An arginine projects from a helix of the target, an HMA domain-containing protein from Xanthomonadaceae, toward the loops of an antibody Fv. A second arginine and an aspartate lie close by, and a neighbouring helix offers a glutamate and a stretch of small, mostly nonpolar residues.

Target sequence: MEFHIRIAGPRVEVEAIKRRLLDLDPAGLVDLDADSGVLRVSTLAQPAELAGVLAAVGHPVAQRDIELQPSVCCGGCSG

Starting design: VH: QVQLVQSGAEVKKPGASVKVSCKAFGYTFIYHATHWVRQAPGQGLEWVGWILPLVGRANYAQKFQGRVTMTRDTSISTAYMELSRLRSDDTAVYYCAREDYSGESLDIWGQGTMVTVSS VL: DIQMTQSPSSVSASVGDRVTIACRASESIDSYLNWYQQRPGKAPQLLIYAASNLESGVPSRFSGSGSGTDFTLTINSLQPEDFATYYCQQFLKSPWTFGGGTKLEIK

Modelled complex:
């Protein structure tokens, strides 16, 4: 699943978030859109676990601010 | 003053459980992961795991999976580590440590809690 | 798991000497390595983080270098208070692992 989180404040330590997330979900991905300030997270971790990860690196967010994105898998993503 | 204060030494018999506490002072407890690291007498440091205090989720080294439980009480800024089915080779000093704000290091350590397992 | 190998296991040196301690990771950890000092009977203390950054309050005679798999802690002009055991530790991935330690004895 993909989540978008708007991060308030001056610094986002993406590598720290990624390292923590990988302990919970080894296939997790994290990316920061610097222009919009939106953190994009692809993970099987639950929103509450994501909130805990963010809090542990100084970016506490409410779970409502962790926005689940629609799936973008094309029909039958054949491979 | 930023510090971690741990509970006192414990003497246990094989097969028992021990629960060590770690109280945080001088910082926002829920903004830092808390780690547990042990050191057997005359030996090196061994990582046991961490807990995310905001949500109570923990991650354990595989060696301890099934025997260790990490919890916390955020109302008193206290982390706990419980180790069950104790063996003599669990004799060690158990440290709690704060993960720094950037998630890179263990920058504040408790004084350690000696756990002795003997018959 | 990433194994961390330290060498030497112990070293004896005199006040004023330059001492070098090596740490090797079993796979690349980029610069995701810390050094800790543990004085006898005390908890470990963070000395250097992310391979080369001195923690606040650490004397400038300490320095760290390296990346990838090979890392070095250097103490320039050894002081009596530097008698301790030194541990490297990787933080790239779980479980966080420590080297076996290097005991520094002052002659």
């Amino acid at each position: 699943m993909e989540f978008h989180i708007r991060i308030a404040g001056p610094r986002v330590e993406v590598e720290a978030i990624k390292r923590r997330l990988l302990d919970l979900d080894p296939a997790g991905l994290v990316d920061l859109d610097a222009d919009s300030g939106v953190l994009r997270v692809s993970t099987l971790a639950q929103p509450a676990e994501l909130a805990g990860v963010l809090a542990a690196v100084g970016h506490p967010v409410a779970q409502r601010d962790i926005e689940l994105q629609p799936s973008v898998c094309c029909g039958g993503c054949s491979g | 003053q930023v510090q971690l204060v741990q509970s006192g030494a414990e003497v246990k018999k094989p097969g028992a459980s021990v629960k060590v506490s770690c109280k945080a002072f001088g910082y926002t407890f829920i903004y830092h992961a808390t780690h547990w690291v042990r050191q057997a007498p005359g030996q090196g440091l061994e990582w046991v795991g961490w807990i995310l205090p905001l949500v109570g989720r923990a991650n354990y080294a595989q060696k301890f999976q099934g025997r260790v439980t990490m919890t916390r009480d955020t109302s008193i800024s206290t982390a706990y580590m419980e180790l069950s089915r104790l063996r003599s080779d669990d004799t060690a000093v158990y440290y709690c440590a704060r993960e720094d704000y950037s998630g890179e290091s263990l920058d504040i350590w408790g004084q350690g809690t000696m756990v002795t397992v003997s018959s | 798991d990433i194994q961390m190998t330290q060498s030497p296991s112990s070293v004896s040196a005199s006040v004023g000497d330059r001492v070098t301690i090596a740490c090797r990771a079993s796979e690349s950890i980029d610069s995701y390595l810390n050094w800790y000092q543990q004085r006898p009977g005390k908890a470990p203390q963070l000395l250097i983080y992310a391979a080369s950054n001195l923690e606040s309050g650490v004397p400038s005679r300490f320095s760290g270098s390296g990346s990838g798999t090979d890392f070095t802690l250097t103490i320039n002009s050894l002081q009596p208070e530097d008698f301790a055991t030194y541990y490297c530790q990787q933080f790239l991935k779980s479980p966080w692992t420590f080297g076996g330690g290097t005991k520094l004895e002052i002659k």

All structures and binding outcomes here are computed predictions, not measurements. Binder residues are marked VH or VL, and numbering runs sequentially along each chain. At the start, that first arginine, target Arg20, lies against VH Trp50 and Leu52 and forms a salt bridge with VH Glu99.

VH Tyr101→Gln replaces a CDR-H3 ring that rests on target Gly58, in a loop. Which binds more strongly in the model, this mutant or the starting design? The mutant, by a wide margin, and it becomes the best design so far. The glutamine only brushes target Ala55, Ala56, Val57 and Gly58. Such light contacts do not explain so large a gain, though a slimmer, flexible side chain may fit the end of the helix more easily than a ring.

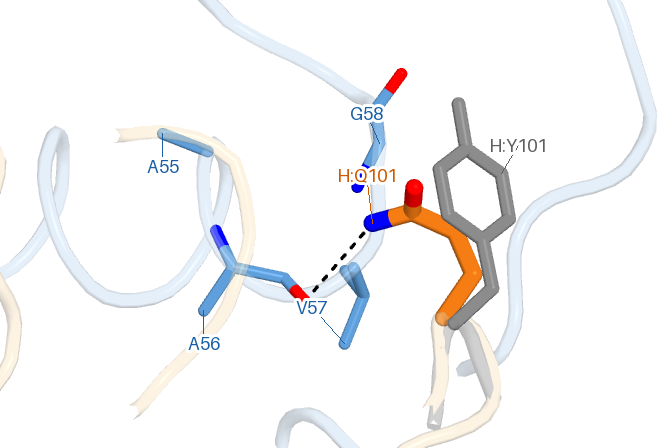
VH Tyr101→Gln beside target Ala55 to Gly58, with the old side chain in gray, the new one in orange and target residues in blue. Here and below, any dashes link polar atoms that lie close in one sampled model; the text counts only contacts that most of the models share.

VH Gln101→Pro changes the same position, where glutamine skims target Ala55 to Gly58. In what direction, if any, does predicted binding move? Downward, so glutamine stays. Proline still grazes target Ala56 to Gly58 but no longer reaches Ala55. Its ring restricts the backbone and removes the amide hydrogen, either of which may suit this loop poorly.

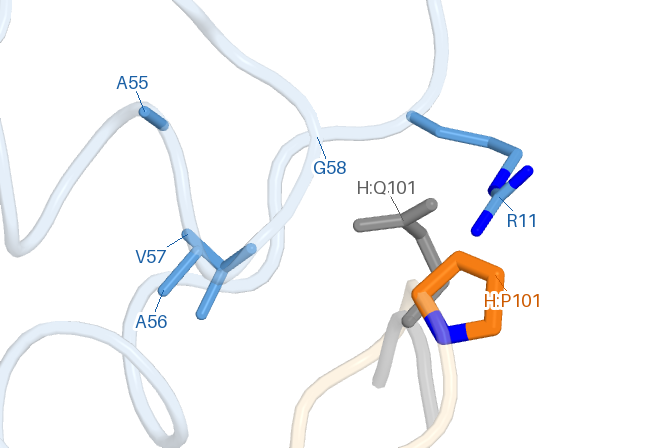
VH Gln101→Pro with target Arg11 and Ala55 to Gly58.

VH Arg57→His alters a CDR-H2 residue that lies on target Leu24 and forms a salt bridge with target Glu49. True or false: this costs some predicted binding. True, and arginine is kept. Histidine still meets Leu24, but offers Glu49 a hydrogen bond in place of the salt bridge. Being shorter and mostly uncharged, it is probably a poorer partner for the carboxylate.

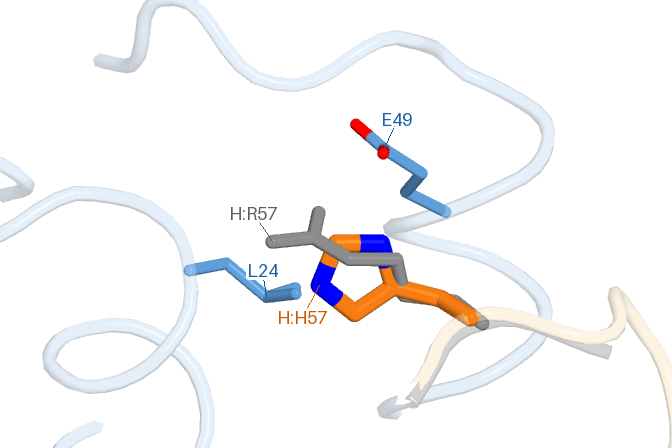
VH Arg57→His with target Leu24 and Glu49.

VL Phe91→Met removes a CDR-L3 ring that sits against target Arg19. Is the mutant expected to be a stronger binder than the best design so far, or a weaker one? A far weaker one, and it is set aside. The model cannot place it reliably on the target, so there are no new contacts to read. A flexible methionine may lack the shape needed to support the arginine or the surrounding binder loops.

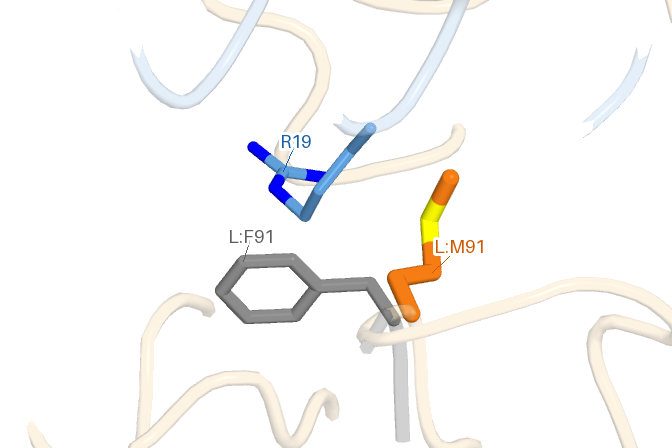
VL Phe91→Met with target Arg19.

VH Ile30→Glu and VH Trp50→His come together. The CDR-H1 isoleucine grazes target Ala55, while the CDR-H2 tryptophan covers target Arg20, Asp23 and Leu24 and hydrogen bonds to Asp23. Is the pair a gain or a loss for binding? A large predicted loss, with no dependable bound arrangement, and neither is kept. Shrinking the broad indole is a plausible cause, but its effect cannot be separated from that of the new charge.

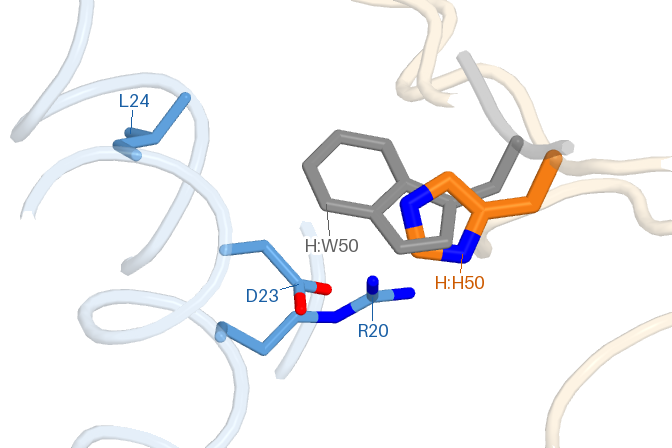
VH Trp50→His with target Arg20, Asp23 and Leu24.

VH Ala33→Gly, at a CDR-H1 position lightly touching target Arg20 and Ala56, is paired with VL Phe91→Glu, at the ring against target Arg19. How does this mutant rank against the best design so far? The existing design is predicted to bind far more strongly and stays. The mutant's placement is uncertain. An acid near arginines looks attractive, but may not repay the loss of a ring, and glycine could also loosen CDR-H1.

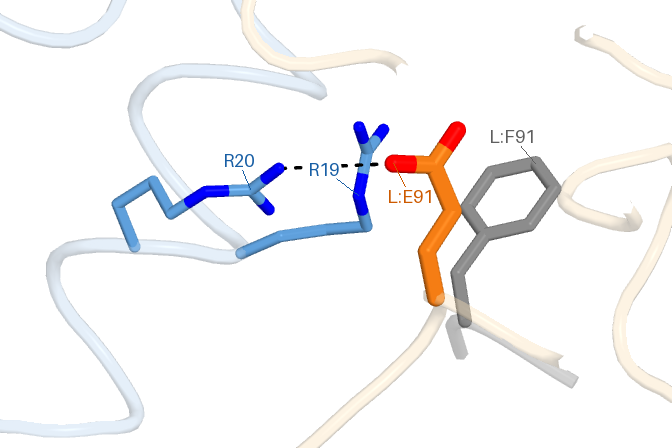
VL Phe91→Glu with target Arg19 and Arg20.

VL Phe91→Arg and VL Ser94→Gly change the ring on target Arg19 and a CDR-L3 serine that hydrogen bonds to target Asp23. Which way, if any, does modelled binding go? Sharply down, and both are dropped. No trustworthy complex emerges. A positive charge beside the target's arginines and the missing serine hydroxyl could each contribute.

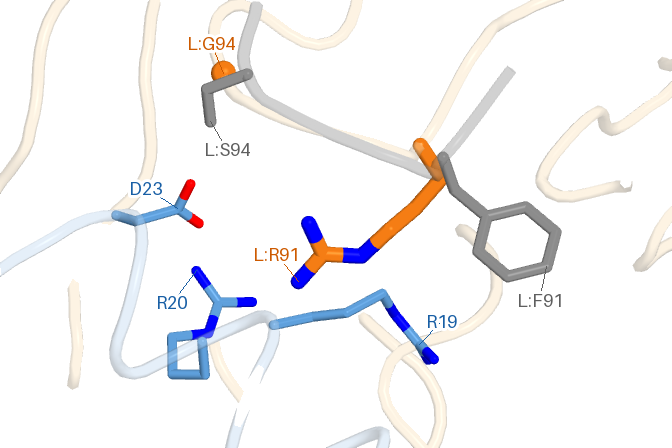
VL Phe91→Arg and VL Ser94→Gly with target Arg19, Arg20 and Asp23.

VL Tyr32→Pro replaces a CDR-L1 residue in light contact with target Glu15 and Arg19. True or false: the binder gives up some computed binding. True, a great deal, so tyrosine remains. The model finds no convincing way to dock the mutant. The tyrosine may matter more than its light contacts suggest, or proline may distort the loop.

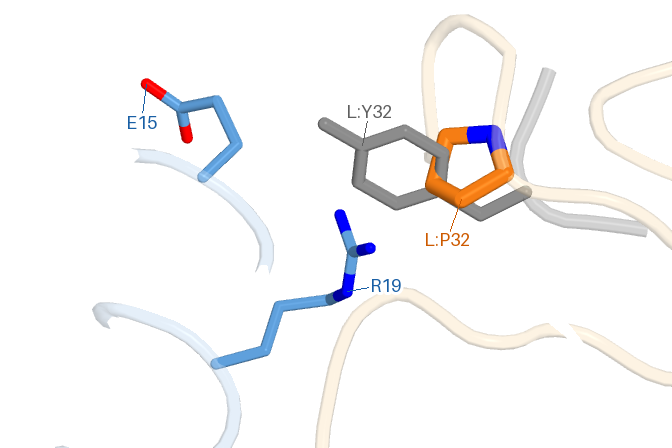
VL Tyr32→Pro with target Glu15 and Arg19.

VH Tyr31→Leu and VH Glu99→Met alter a CDR-H1 ring resting on target Pro60 and the CDR-H3 acid paired with target Arg20. Which better describes the mutant, stronger or weaker? Stronger in the prediction, and both mutations are carried forward. Leucine keeps the Pro60 contact, while methionine lies against target Arg20 and Ala56.

The surroundings shift too. VH Gln101 gains a hydrogen bond between its backbone and that of target Gly58, the VH Gly103 backbone bonds to target Arg20, and VH Arg57 settles against target Glu49. Meanwhile VH Trp50 loses its bond to target Asp23 and its packing on Leu24, and VH Leu52 comes off target Arg20. Nonpolar packing and backbone bonds may outweigh the lost salt bridge, though neither mutation can take the credit alone.

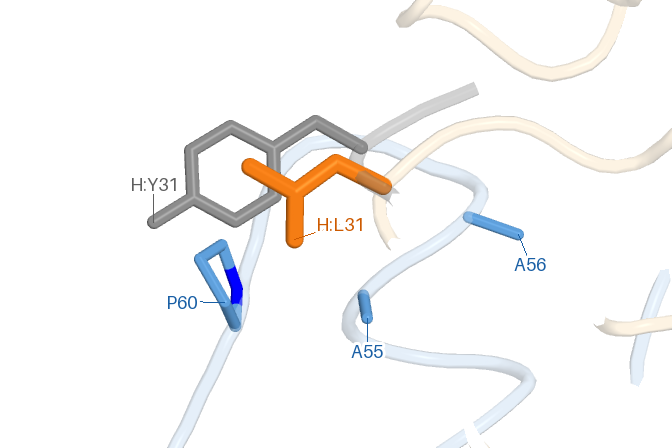
VH Tyr31→Leu with target Ala55, Ala56 and Pro60.

VH Val55→Thr swaps a methyl for a hydroxyl where CDR-H2 meets target Ala48 and Gly52. Is that a gain or a loss for predicted binding? A large loss, so valine stays. Threonine holds only the Ala48 contact, and a hydrogen bond from the VL Leu92 backbone to target Arg20 disappears. Since the two side chains are similar in size, the likely trouble is a polar group against a nonpolar patch.

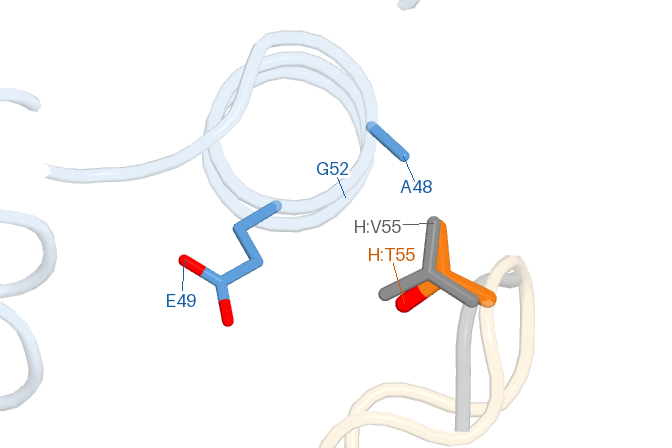
VH Val55→Thr with target Ala48, Glu49 and Gly52.

VH Asp100→Met changes a CDR-H3 residue that grazes target Ala56, and comes with VL Phe91→Lys, where the backbone now hydrogen bonds to target Arg20. Which is expected to bind more strongly, this mutant or the best design so far? The best design so far, by a long way, and it stands. The mutant has no reliable position on the target. Lysine could in principle make the same backbone bond, so its charge or the missing ring may be at fault, as may the loss of the aspartate.

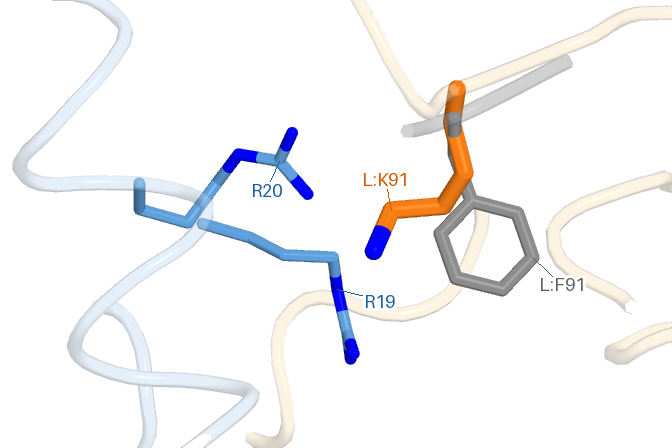
VL Phe91→Lys, laid onto the earlier design's pose, with target Arg19 and Arg20.

VH Asn59→Leu alters a CDR-H2 residue that just reaches target Asp23 and Leu24. In what direction, if any, does computed binding move? It stays about level, and asparagine is retained. Leucine presses more closely on Asp23, while VH Leu54 loses its packing on target Gly52. These small changes may offset each other.

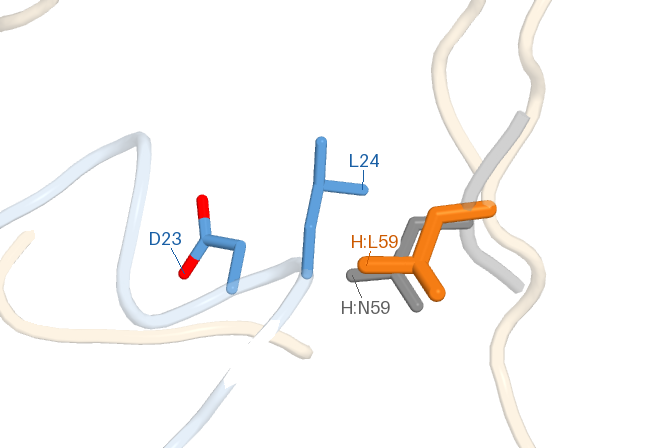
VH Asn59→Leu with target Asp23 and Leu24.

VH Gly103→Asn adds a side chain where the CDR-H3 backbone hydrogen bonds to target Arg20. True or false: some predicted binding is lost. True, and the loss is large, so glycine stays. The model settles on no clear complex. Glycine probably allows a close approach or a backbone turn that a larger residue hinders.

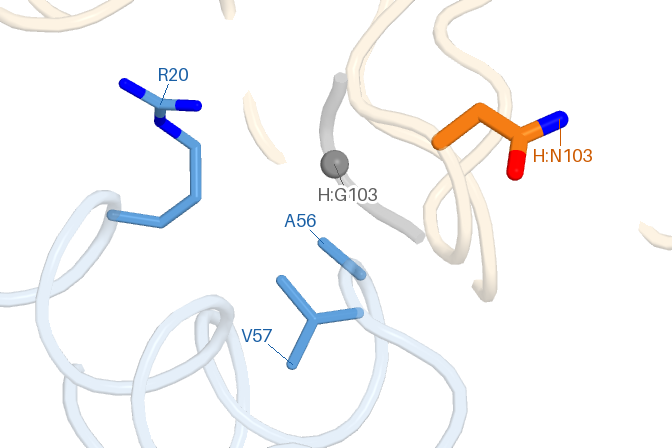
VH Gly103→Asn, laid onto the earlier design's pose, with target Arg20, Ala56 and Val57.

VL Phe91→Tyr and VL Lys93→Tyr both fall in CDR-L3, where the phenylalanine backbone bonds to target Arg20 and the lysine brushes target Arg20 and Asp23. Is the result a stronger binder or a weaker one? Far weaker in the model, with no credible placement, and neither is adopted. Keeping an aromatic ring at VL 91 is not sufficient here. Its added hydroxyl may lack room, or the second tyrosine may be responsible.

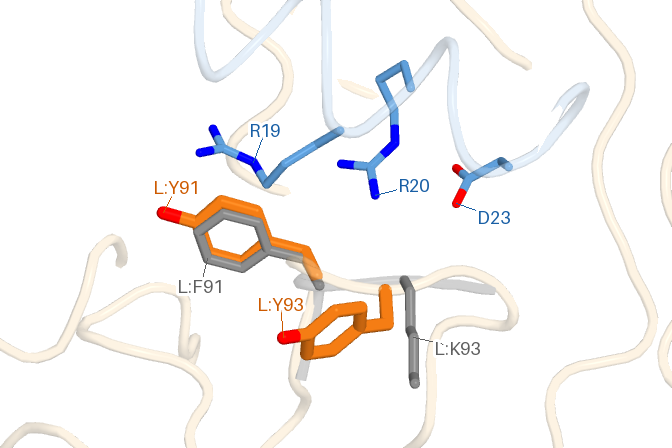
VL Phe91→Tyr and VL Lys93→Tyr, laid onto the earlier design's pose, with target Arg19, Arg20 and Asp23.

VL Tyr32→Trp enlarges a ring that by now both lies against target Arg19 and hydrogen bonds to it. Would binding gain or lose? It is predicted to lose heavily, and tyrosine is kept. Tryptophan preserves the packing but not the hydrogen bond, which suggests that tyrosine's size and hydroxyl together suit this arginine.

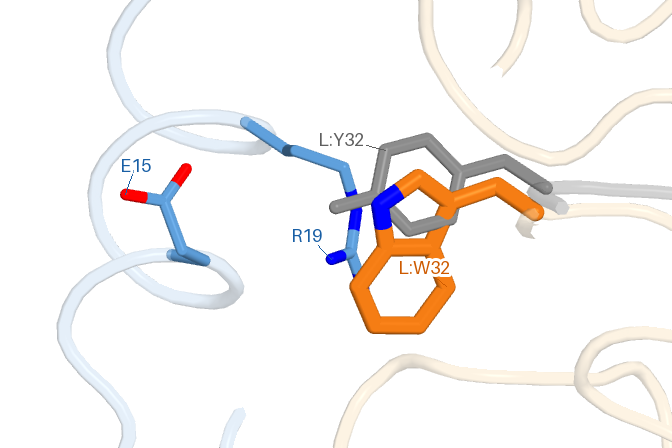
VL Tyr32→Trp with target Glu15 and Arg19.

VH Val55→Trp and VH Gly103→Trp replace the valine on target Ala48 and Gly52 and the glycine bonded to target Arg20. How does the mutant rank against the best design so far? Far below it in predicted binding, and it is discarded. No reliable complex is available to inspect. Either indole could crowd a closely fitting part of the interface.

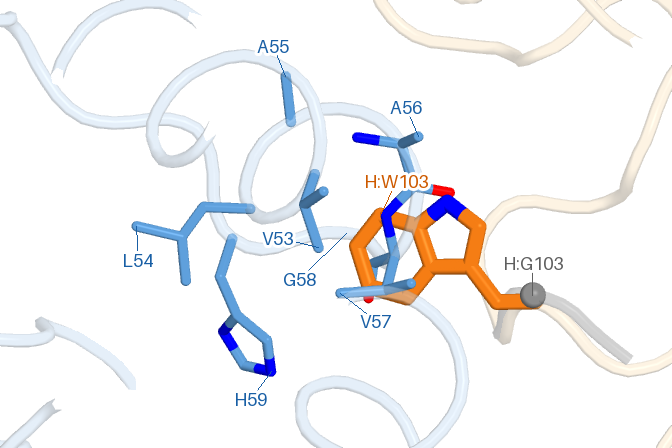
VH Gly103→Trp, laid onto the earlier design's pose, with target Val53 to His59.

VH Val55→Phe changes only the valine resting on target Ala48 and Gly52. Which way, if any, does expected binding shift? Steeply downward, so valine remains. Phenylalanine contacts target Ala48, Ala51 and Gln63 but leaves Gly52. Taken with the threonine result, this suggests that the position needs a side chain that is compact as well as nonpolar.

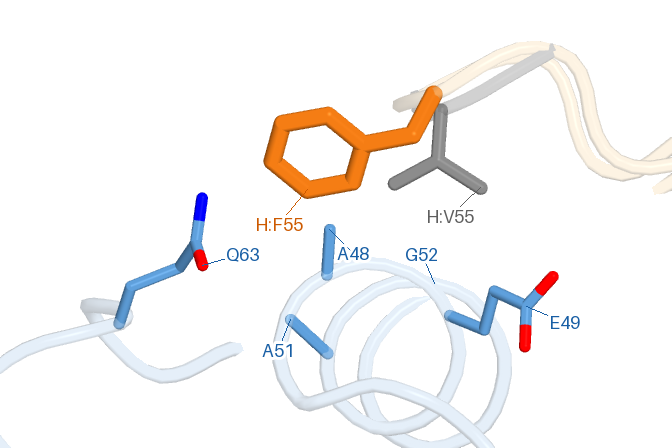
VH Val55→Phe with target Ala48, Glu49, Ala51, Gly52 and Gln63.

VH Ser102→Arg lengthens a CDR-H3 residue that lightly touches target Ala16, Arg19 and Val57. True or false: this costs the binder some binding. False; predicted binding improves, and the mutation is kept. The arginine merely grazes Ala16 and Arg19, while VH Val55 trades its contact with target Gly52 for one with Glu49. The contacts do not readily explain the gain.

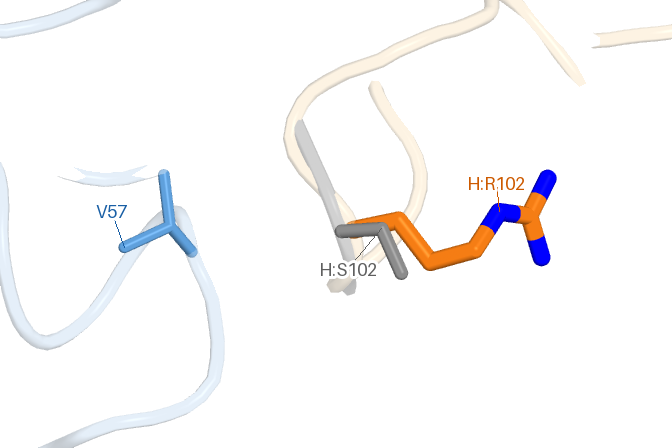
VH Ser102→Arg with target Val57.

This mutant is the best design overall, predicted to bind far more strongly than the start and with a confidently modelled interface. It carries Tyr31→Leu, Glu99→Met, Tyr101→Gln and Ser102→Arg, all in VH.

Final design: VH: QVQLVQSGAEVKKPGASVKVSCKAFGYTFILHATHWVRQAPGQGLEWVGWILPLVGRANYAQKFQGRVTMTRDTSISTAYMELSRLRSDDTAVYYCARMDQRGESLDIWGQGTMVTVSS VL: DIQMTQSPSSVSASVGDRVTIACRASESIDSYLNWYQQRPGKAPQLLIYAASNLESGVPSRFSGSGSGTDFTLTINSLQPEDFATYYCQQFLKSPWTFGGGTKLEIK

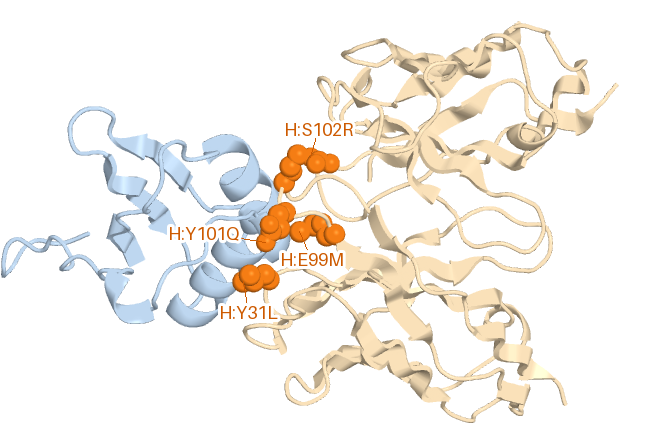
The whole final complex, with the target in pale blue, the binder in pale orange and side chains that differ from the start as orange spheres.

The predictions favor a binder that surrounds target Arg20 with nonpolar side chains and backbone hydrogen bonds, with no need for a salt bridge from VH 99. VH Trp50, VH Met99 and VL Trp96 supply the packing, and VH Gly103, VL Phe91 and VL Leu92 supply the bonds. Target Arg19 takes the ring and hydrogen bond of VL Tyr32 and a salt bridge from VH Glu104, while target Asp23 bonds to VL Ser94 and VH Asn59. Along the other helix, the model favors compact, nonpolar VH Val55 beside VH Leu52 and Leu54, with positively charged VH Arg57 for target Glu49. In CDR-H3 it prefers glutamine at VH 101, next to target Gly58, and arginine at VH 102.

The same predictions argue against a polar or bulky residue at VH 55, histidine at VH 57, tyrosine or proline at VH 101, and replacing VH Gly103 or VL Tyr32. They also favor leaving VL Phe91 in place: every mutant lacking it fares far worse, although only methionine tests that position alone.